# Mutating a minibinder against diaminobutyrate acetyltransferase

The target is diaminobutyrate acetyltransferase from Paenibacillus, possibly just one domain of it: MNNTLRNLIIRKPDPSDAKGVYELIRRCRTLDLNSAYAYLVLCDYFRDTCVIAEDGSNLVGFLSAIRTPLRSDTLFVWQVAVAGTHQKQGIGKRMLSCVLSENRVPPITYLEATISPSNLASIRLFTGLAKEHAAPVEITSGYKAGMFPAEILHEDEPLYRIGPFIQQL

The starting binder has 87 residues: MKKLSKEEKEEIRAEAEKILKNNNGTFSPDGDFTLEEVRQLIKMMGKLYGDDLGDIFVIKNEESKRVAKSVLLTSLLTAIKEQEEEE

Backbone model:
Amino acid sequence: MNNTLRNLIIRKPDPSDAKGVYELIRRCRTLDLNSAYAYLVLCDYFRDTCVIAEDGSNLVGFLSAIRTPLRSDTLFVWQVAVAGTHQKQGIGKRMLSCVLSENRVPPITYLEATISPSNLASIRLFTGLAKEHAAPVEITSGYKAGMFPAEILHEDEPLYRIGPFIQQL
Amino acid sequence: MKKLSKEEKEEIRAEAEKILKNNNGTFSPDGDFTLEEVRQLIKMMGKLYGDDLGDIFVIKNEESKRVAKSVLLTSLLTAIKEQEEEE
């Protein structure tokens, strides 16, 4: 690993981070850009299950997730973004591991994410994490392309459900 | 990801063509695919990642089988295309 990863800070966001998060996502080609307001809400009301990654003063990563209301043991990971300059250095995995490892009440024992089949980096990220934890992976339908407005050309978004995770020391 | 050999790429393309012919060019449910064929796609994905993935994928029902075959095959074909473009 290079020295950049040694100096990496992973922390929960607050609303002052939302502008930088918006700009990070805008530059990511594989992610849907949400409204700036959505990132304010995520960084504020959902901050407990989101993280940012910083290299010095530079925001280089963002993970947004929500605890699903109907399945309190499950965290739905919405977006994982890493700046192009910092990709392929394990930052996505570090952010995901950080949010998974936090002691919570009730505990999180499943992760869910919808991942387009062409998004190889995310597939590798989530299946690699699952393999590391010997956690089962189930793939089901998720969101079909036809569920998006017709003017938005969008790939299917199959659902990956990963777990149960066994708490590790 | 692990770089696939020419033989491995050709094997995956041949399986993709077989699947598409069986499904009239789509990844629709319940073509002639069996659970064995899904297991083969998982094995091929393991070659791509340099790890045995057969122990983590769970196929509970016909929906899981249907979706897994579509997702895995599309992802393998995408990976082959990206590797060839990098050459």

The target site includes a helix running from Leu120 to Lys131, a strand from Val137 to Thr140, and nearby loops bearing Pro117, Ser141 and Pro158. The binder meets it mainly with the end of helix 2, the following loop and one face of helix 3. Every residue numbered above 100 belongs to the target, and every mutation is in the binder.

All structures and outcomes here are computed predictions about the interface, not measurements.

## Trial 1: Asp55Tyr

Does Asp55Tyr weaken or strengthen the binder's grip on the target? It weakens the predicted grip. Asp55, in the binder's loop, forms a salt bridge with target Lys131. A neutral tyrosine cannot replace that charge pairing, which is a plausible cause, although the variant cannot be placed reliably on the target. Asp55 stays.

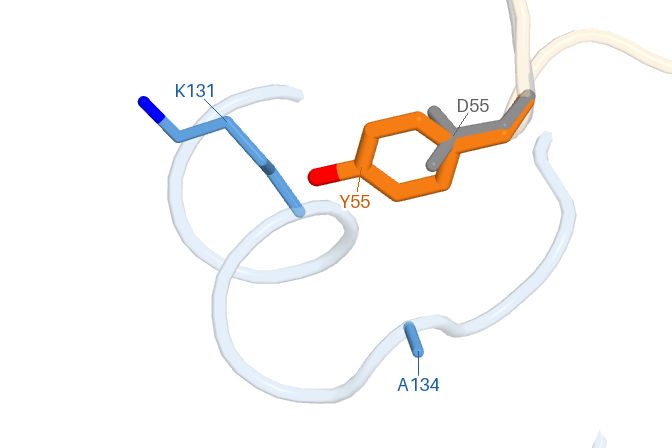
Asp55Tyr is shown near target Lys131 and Ala134, with the old side chain gray, the new one orange and target residues blue. These views use one predicted model apiece and draw its polar contacts as dashes; some don't hold up in repeat predictions, and the text doesn't count them.

## Trial 2: Tyr49Asn + Ile56Asn + Phe57Ile

Is Tyr49Asn + Ile56Asn + Phe57Ile likely to gain or lose affinity? It is predicted to lose affinity. Binder Tyr49, in helix 2, rests against target Arg124. In the loop, Ile56 lies against Lys131 and Val137 and shares a backbone hydrogen bond with the latter, while Phe57 touches Val137 and Ile139.

Two small, polar asparagines probably give up useful packing. However, the new arrangement is uncertain and this trial isolates none of the three mutations. The starting design stands.

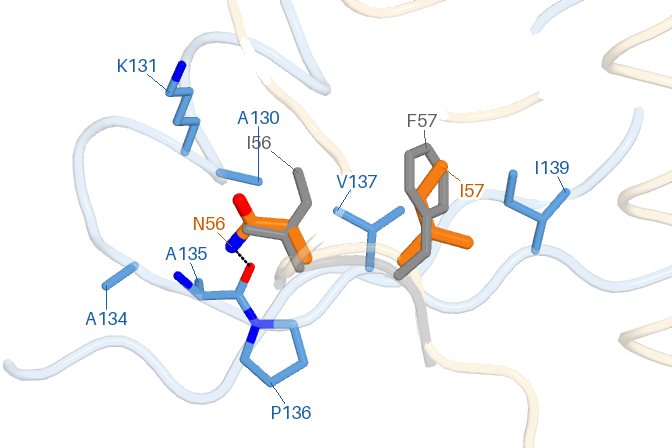
Ile56Asn and Phe57Ile are shown with target residues including Lys131, Val137 and Ile139.

## Trial 3: Ile56Glu + Phe57Tyr

How does Ile56Glu + Phe57Tyr affect the favorability of binding? It goes down in the prediction. Glutamate puts a charge where binder Ile56 meets target Val137 and Lys131, and tyrosine adds a hydroxyl to the ring beside Val137 and Ile139. Burying polar groups against these hydrophobic side chains may cost more than any attraction to the lysine repays. No dependable structure emerges to check this, and the pair is dropped.

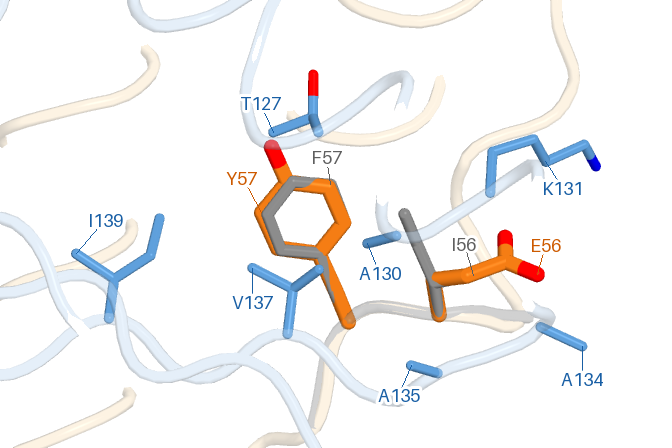
Ile56Glu and Phe57Tyr appear beside target residues including Ala130, Lys131, Val137 and Ile139.

## Trial 4: Leu48Trp + Ser75Phe

Does the design bind better with Leu48Trp + Ser75Phe? No, it is predicted to bind worse. Binder Leu48, in helix 2, only grazes target Arg124, and Ser75, in helix 3, hydrogen-bonds to the backbone of Pro117. Phenylalanine cannot make that bond, and both replacements need more room. Crowding is a reasonable guess, though the variant's position on the target is unresolved. Neither mutation is kept.

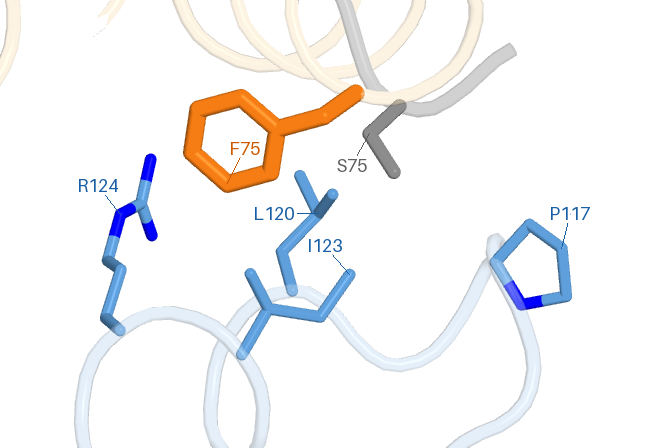
Ser75Phe is shown with target Pro117, Leu120, Ile123 and Arg124.

## Trial 5: Phe57Ile + Glu82Lys

After Phe57Ile + Glu82Lys, does binding go down? No, predicted binding goes up instead. Isoleucine at binder position 57 gives up the ring's packing against target Val137 and Ile139, retaining only a light touch on Val137. Position 82, in helix 3, skims Leu120 both before and after its charge is reversed.

The new contacts appear elsewhere: binder Tyr49 hydrogen-bonds to the backbone of Leu120, and Ile56 reaches Ala130. Perhaps the smaller residue lets the loop settle, but either mutation could be responsible. Both enter the best design so far.

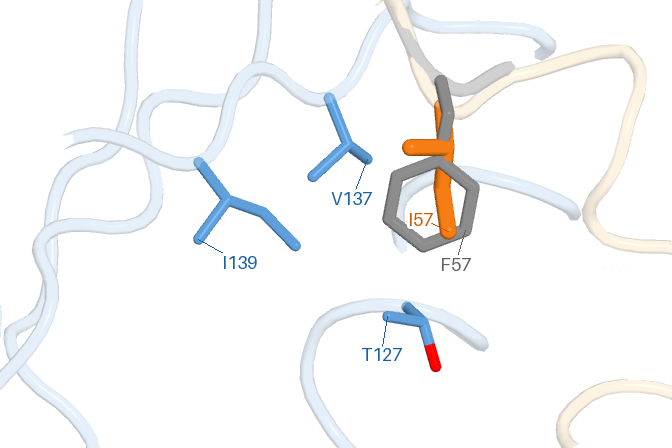
Phe57Ile is shown with target Thr127, Val137 and Ile139.

## Trial 6: Ile59Tyr

What is the expected outcome of Ile59Tyr? Binding is expected to be greatly diminished. Binder Ile59 has no lasting contact with the target, and the variant has no trustworthy placement, so the contacts do not explain the loss. One possibility is that isoleucine helps shape the loop that presents its neighbors, Val58 and Lys60, to the target strand. Ile59 stays.

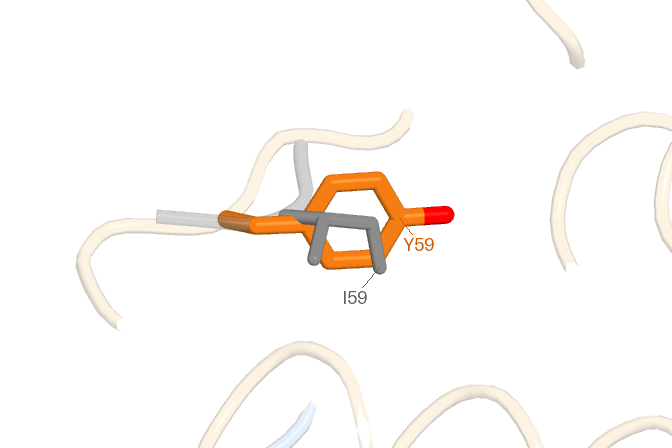
Ile59Tyr is shown with no target residue near enough to be drawn.

## Trial 7: Tyr49Asp + Ser75Ile

Does Tyr49Asp + Ser75Ile loosen or tighten the grip? It loosens the modelled grip severely. In the best design so far, binder Tyr49 lies against target Ile123 and Arg124 and bonds to the backbone of Leu120, while Ser75 bonds to the backbone of Pro117.

Aspartate lacks the ring's broad surface, and isoleucine brings branched bulk where serine takes little space. Either could hurt, and the predicted complex is too uncertain to tell which. Both are discarded.

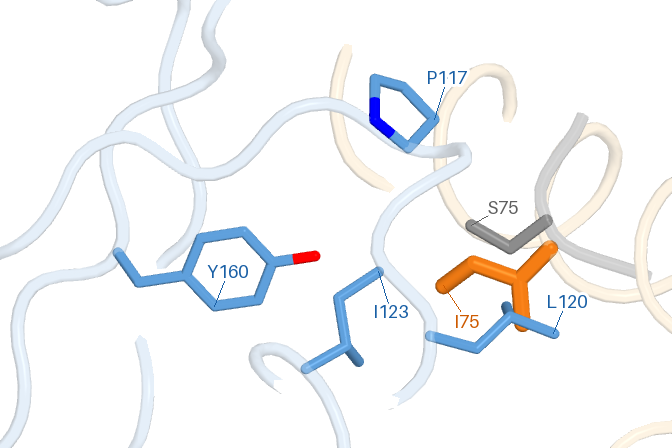
Ser75Ile appears with target Pro117, Leu120, Ile123 and Tyr160.

## Trial 8: Tyr49Phe

Should the Tyr49Phe variant gain or lose affinity? It is predicted to gain affinity. Removing the hydroxyl ends the hydrogen bond to target Leu120, but the ring still sits against Ile123 and Arg124, and the residue's backbone now bonds to Arg124. Elsewhere, binder Met1 picks up contact with Arg124, and Thr78 loses contact with Leu120.

Because this mutation comes alone, it shows that the hydroxyl is dispensable in the model. The ring seems to be the useful part, and it may seat better without a polar tip to satisfy. Phe49 is carried forward.

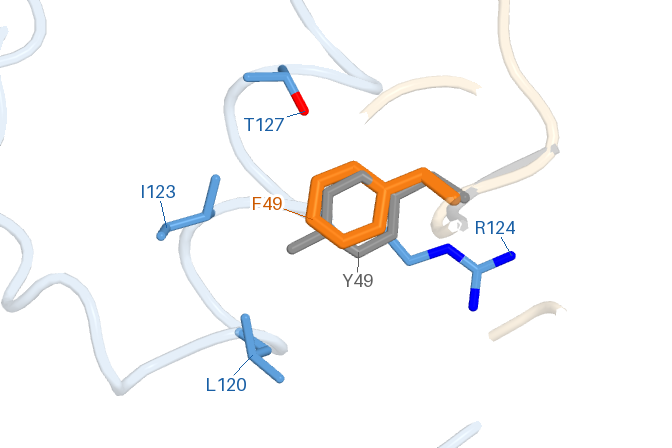
Tyr49Phe is shown with target Leu120, Ile123, Arg124 and Thr127.

## Trial 9: Lys2Arg + Lys69Ala + Ser75Ala

What happens to the favorability of binding with Lys2Arg + Lys69Ala + Ser75Ala? It is computed to go up. Binder positions 2 and 69 make no consistent target contact before or after. Ala75 gives up serine's hydrogen bond and lightly brushes target Pro117, Leu120 and Ile123. Earlier in helix 3, Glu63 gains packing against Thr140 and a bond to the backbone of Ser141, while Ser64 settles against Glu138.

A small, helix-friendly alanine plausibly suits this nonpolar patch, which would also fit the losses in trials with bulkier phenylalanine and isoleucine there. Its contribution is not isolated, however, and all three mutations join the best design so far.

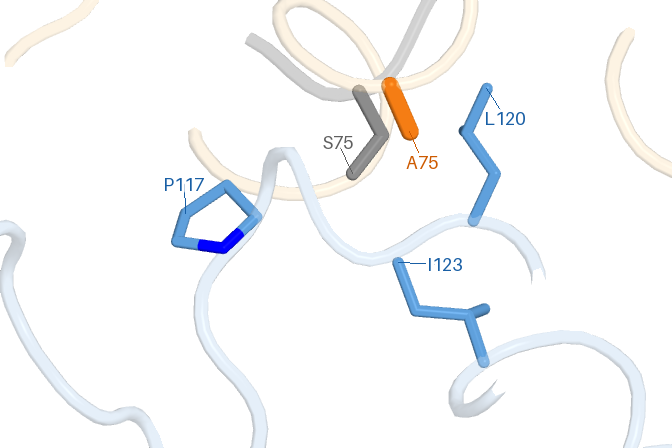
Ser75Ala is shown with target Pro117, Leu120 and Ile123.

## Trial 10: Phe49Glu + Val58Glu

Is binding better with Phe49Glu + Val58Glu? No, the prediction is worse. Binder Glu49 keeps the backbone bond to target Arg124 and adds a salt bridge with it and a hydrogen bond to Thr127, but the ring's packing is gone. Glu58 preserves valine's contact with Pro136 and its backbone bond to Val137. Binder Met1 gains contact with Arg124, while Ile56 slips off Thr127.

Charged groups must shed water to enter an interface, so the new polar bonds may not repay the lost ring. Glu58 could share the blame, and neither is kept.

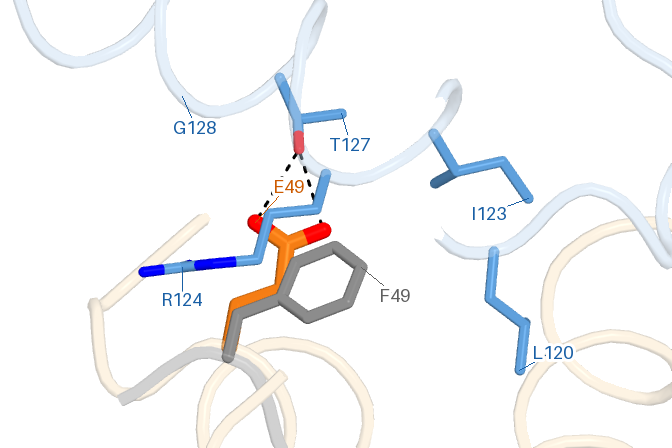
Phe49Glu appears among target residues including Ile123, Arg124 and Thr127.

## Trial 11: Ser64Phe + Ala68Met

Does binding fall after Ser64Phe + Ala68Met? Yes, predicted binding falls sharply. Both larger side chains in binder helix 3 find more to touch: Phe64 reaches target Thr140 as well as Glu138, and Met68 presses against Ile139, which alanine only grazes.

Meanwhile, binder Glu63 loses its packing against Thr140 and its bond to the Ser141 backbone, and Ile56 loses Thr127. The added bulk may prop the binder away from its better contacts. The pair is dropped.

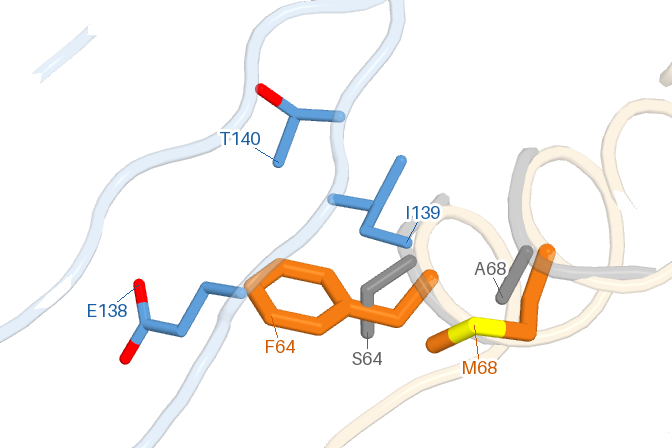
Ser64Phe and Ala68Met are shown with target Glu138, Ile139 and Thr140.

## Trial 12: Ala68Ser

What should we expect from Ala68Ser? Predicted binding is essentially unchanged. Like alanine, serine at binder position 68 makes only glancing contact with target Ile139. The position seems to accept either small side chain, with no evident use for a hydroxyl. The best design so far retains alanine.

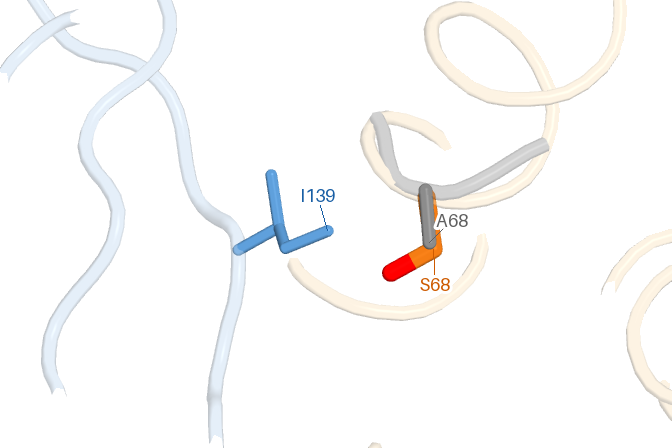
Ala68Ser is shown beside target Ile139.

## Trial 13: Leu53Met + Glu63Gln

Is the grip weaker or stronger with Leu53Met + Glu63Gln? It is weaker in the model. Binder Glu63 lies against target Thr140 and hydrogen-bonds to both the backbone and side chain of Ser141, whereas Gln63 holds none of these contacts. In the loop, Met53 packs more fully against Thr127 than leucine does and Ile57 closes on Val137, but Ile56 loses Thr127. Binder Ser64 also loses Glu138.

A carboxylate accepts hydrogen bonds more strongly than a neutral amide, which may explain the result, though Met53 could contribute. Neither mutation is retained.

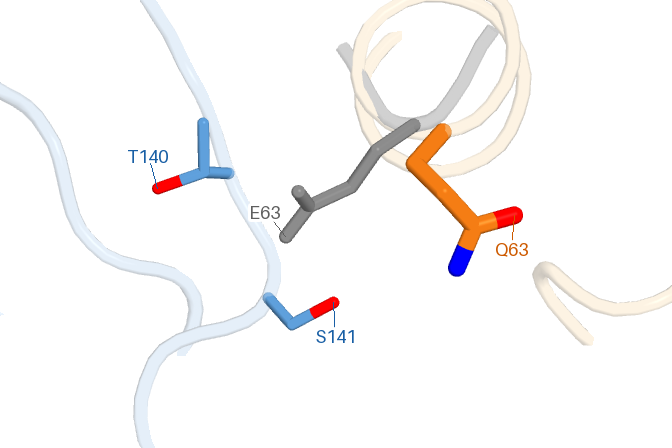
Glu63Gln is shown with target Thr140 and Ser141.

## Trial 14: Pro29Ile

Is Pro29Ile likely to raise or lower affinity? It lowers the predicted affinity. Pro29, in an earlier binder loop, just reaches target Asp156, and isoleucine makes fuller contact with it. That extra contact does not by itself explain a loss. A hydrophobic side chain may be a poor neighbor for the carboxylate, or the loop may need proline's rigidity. Pro29 stays.

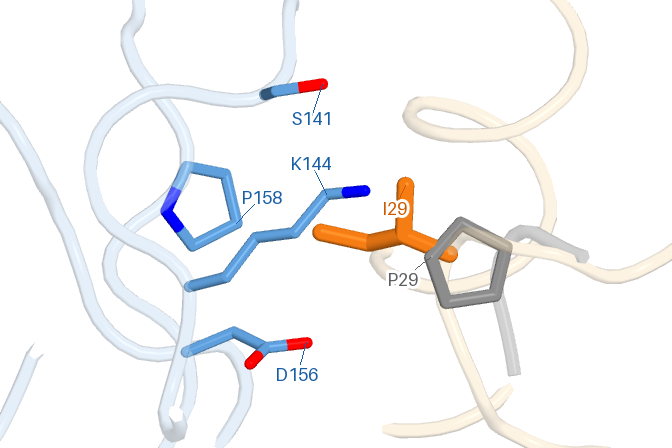
Pro29Ile appears with target Ser141, Lys144, Asp156 and Pro158.

## Trial 15: Ile56Gly + Glu63Ser

How does the favorability of binding respond to Ile56Gly + Glu63Ser? It drops steeply in the prediction. Binder Ile56 nestles among target Thr127, Ala130, Lys131, Ala135 and Val137, and glycine keeps only the backbone bond to Val137. Ser63, probably too short, loses glutamate's hold on Thr140 and Ser141. The salt bridge to Lys131 passes from binder Asp55 to Asp51, and Ser64 parts from Glu138.

Two apparent anchors disappear together, so their separate costs are unknown. Both mutations are discarded.

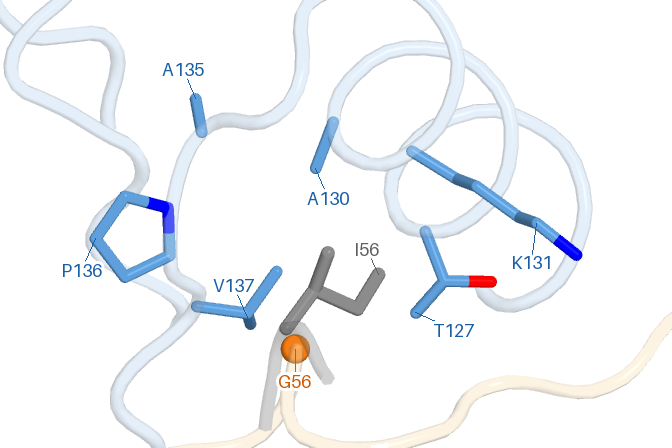
Ile56Gly is shown among target residues including Thr127, Ala130, Lys131 and Val137.

## The final design and what the target asks of it

The best design overall comes from trial 9 and carries Lys2Arg + Tyr49Phe + Phe57Ile + Lys69Ala + Ser75Ala + Glu82Lys. Its interface is modelled with confidence, and its predicted binding is far better than that of the starting design.

Its sequence is: MRKLSKEEKEEIRAEAEKILKNNNGTFSPDGDFTLEEVRQLIKMMGKLFGDDLGDIIVIKNEESKRVAASVLLTALLTAIKKQEEEE

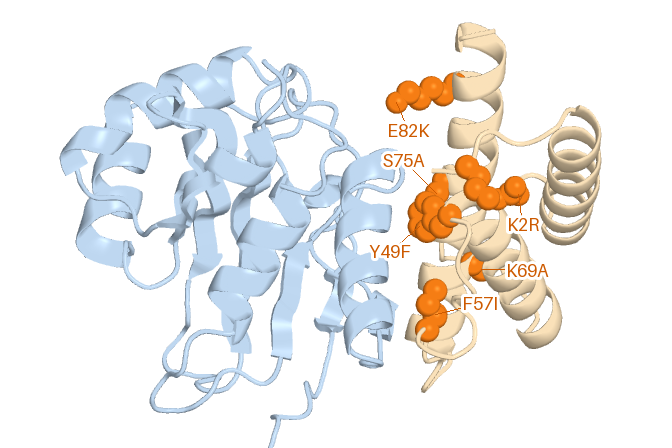
The whole final complex shows the target in pale blue and the binder in pale orange, with side chains that differ from the start as orange spheres.

The predictions favor a binder with a plain aromatic ring at position 49, against target Ile123 and Arg124, and a hydrophobic side chain such as isoleucine at 56, between the target's helix and strand. The backbones of binder residues 56 and 58 pair with Val137. Around this center, the favored design uses Asp55 to meet target Lys131, Lys60 to meet Glu138, and Glu63 to accept hydrogen bonds from Ser141. Small residues suit binder positions 64, 68 and 75, though the evidence for these and for 56 and 63 comes mostly from combined mutations.

The predictions argue against bulk on that face of helix 3, polar replacements for the packing at 49 and 56, and loss of the acids at 55 and 63. They also favor keeping binder Pro29 and Ile59, even though these make little or no contact with the target.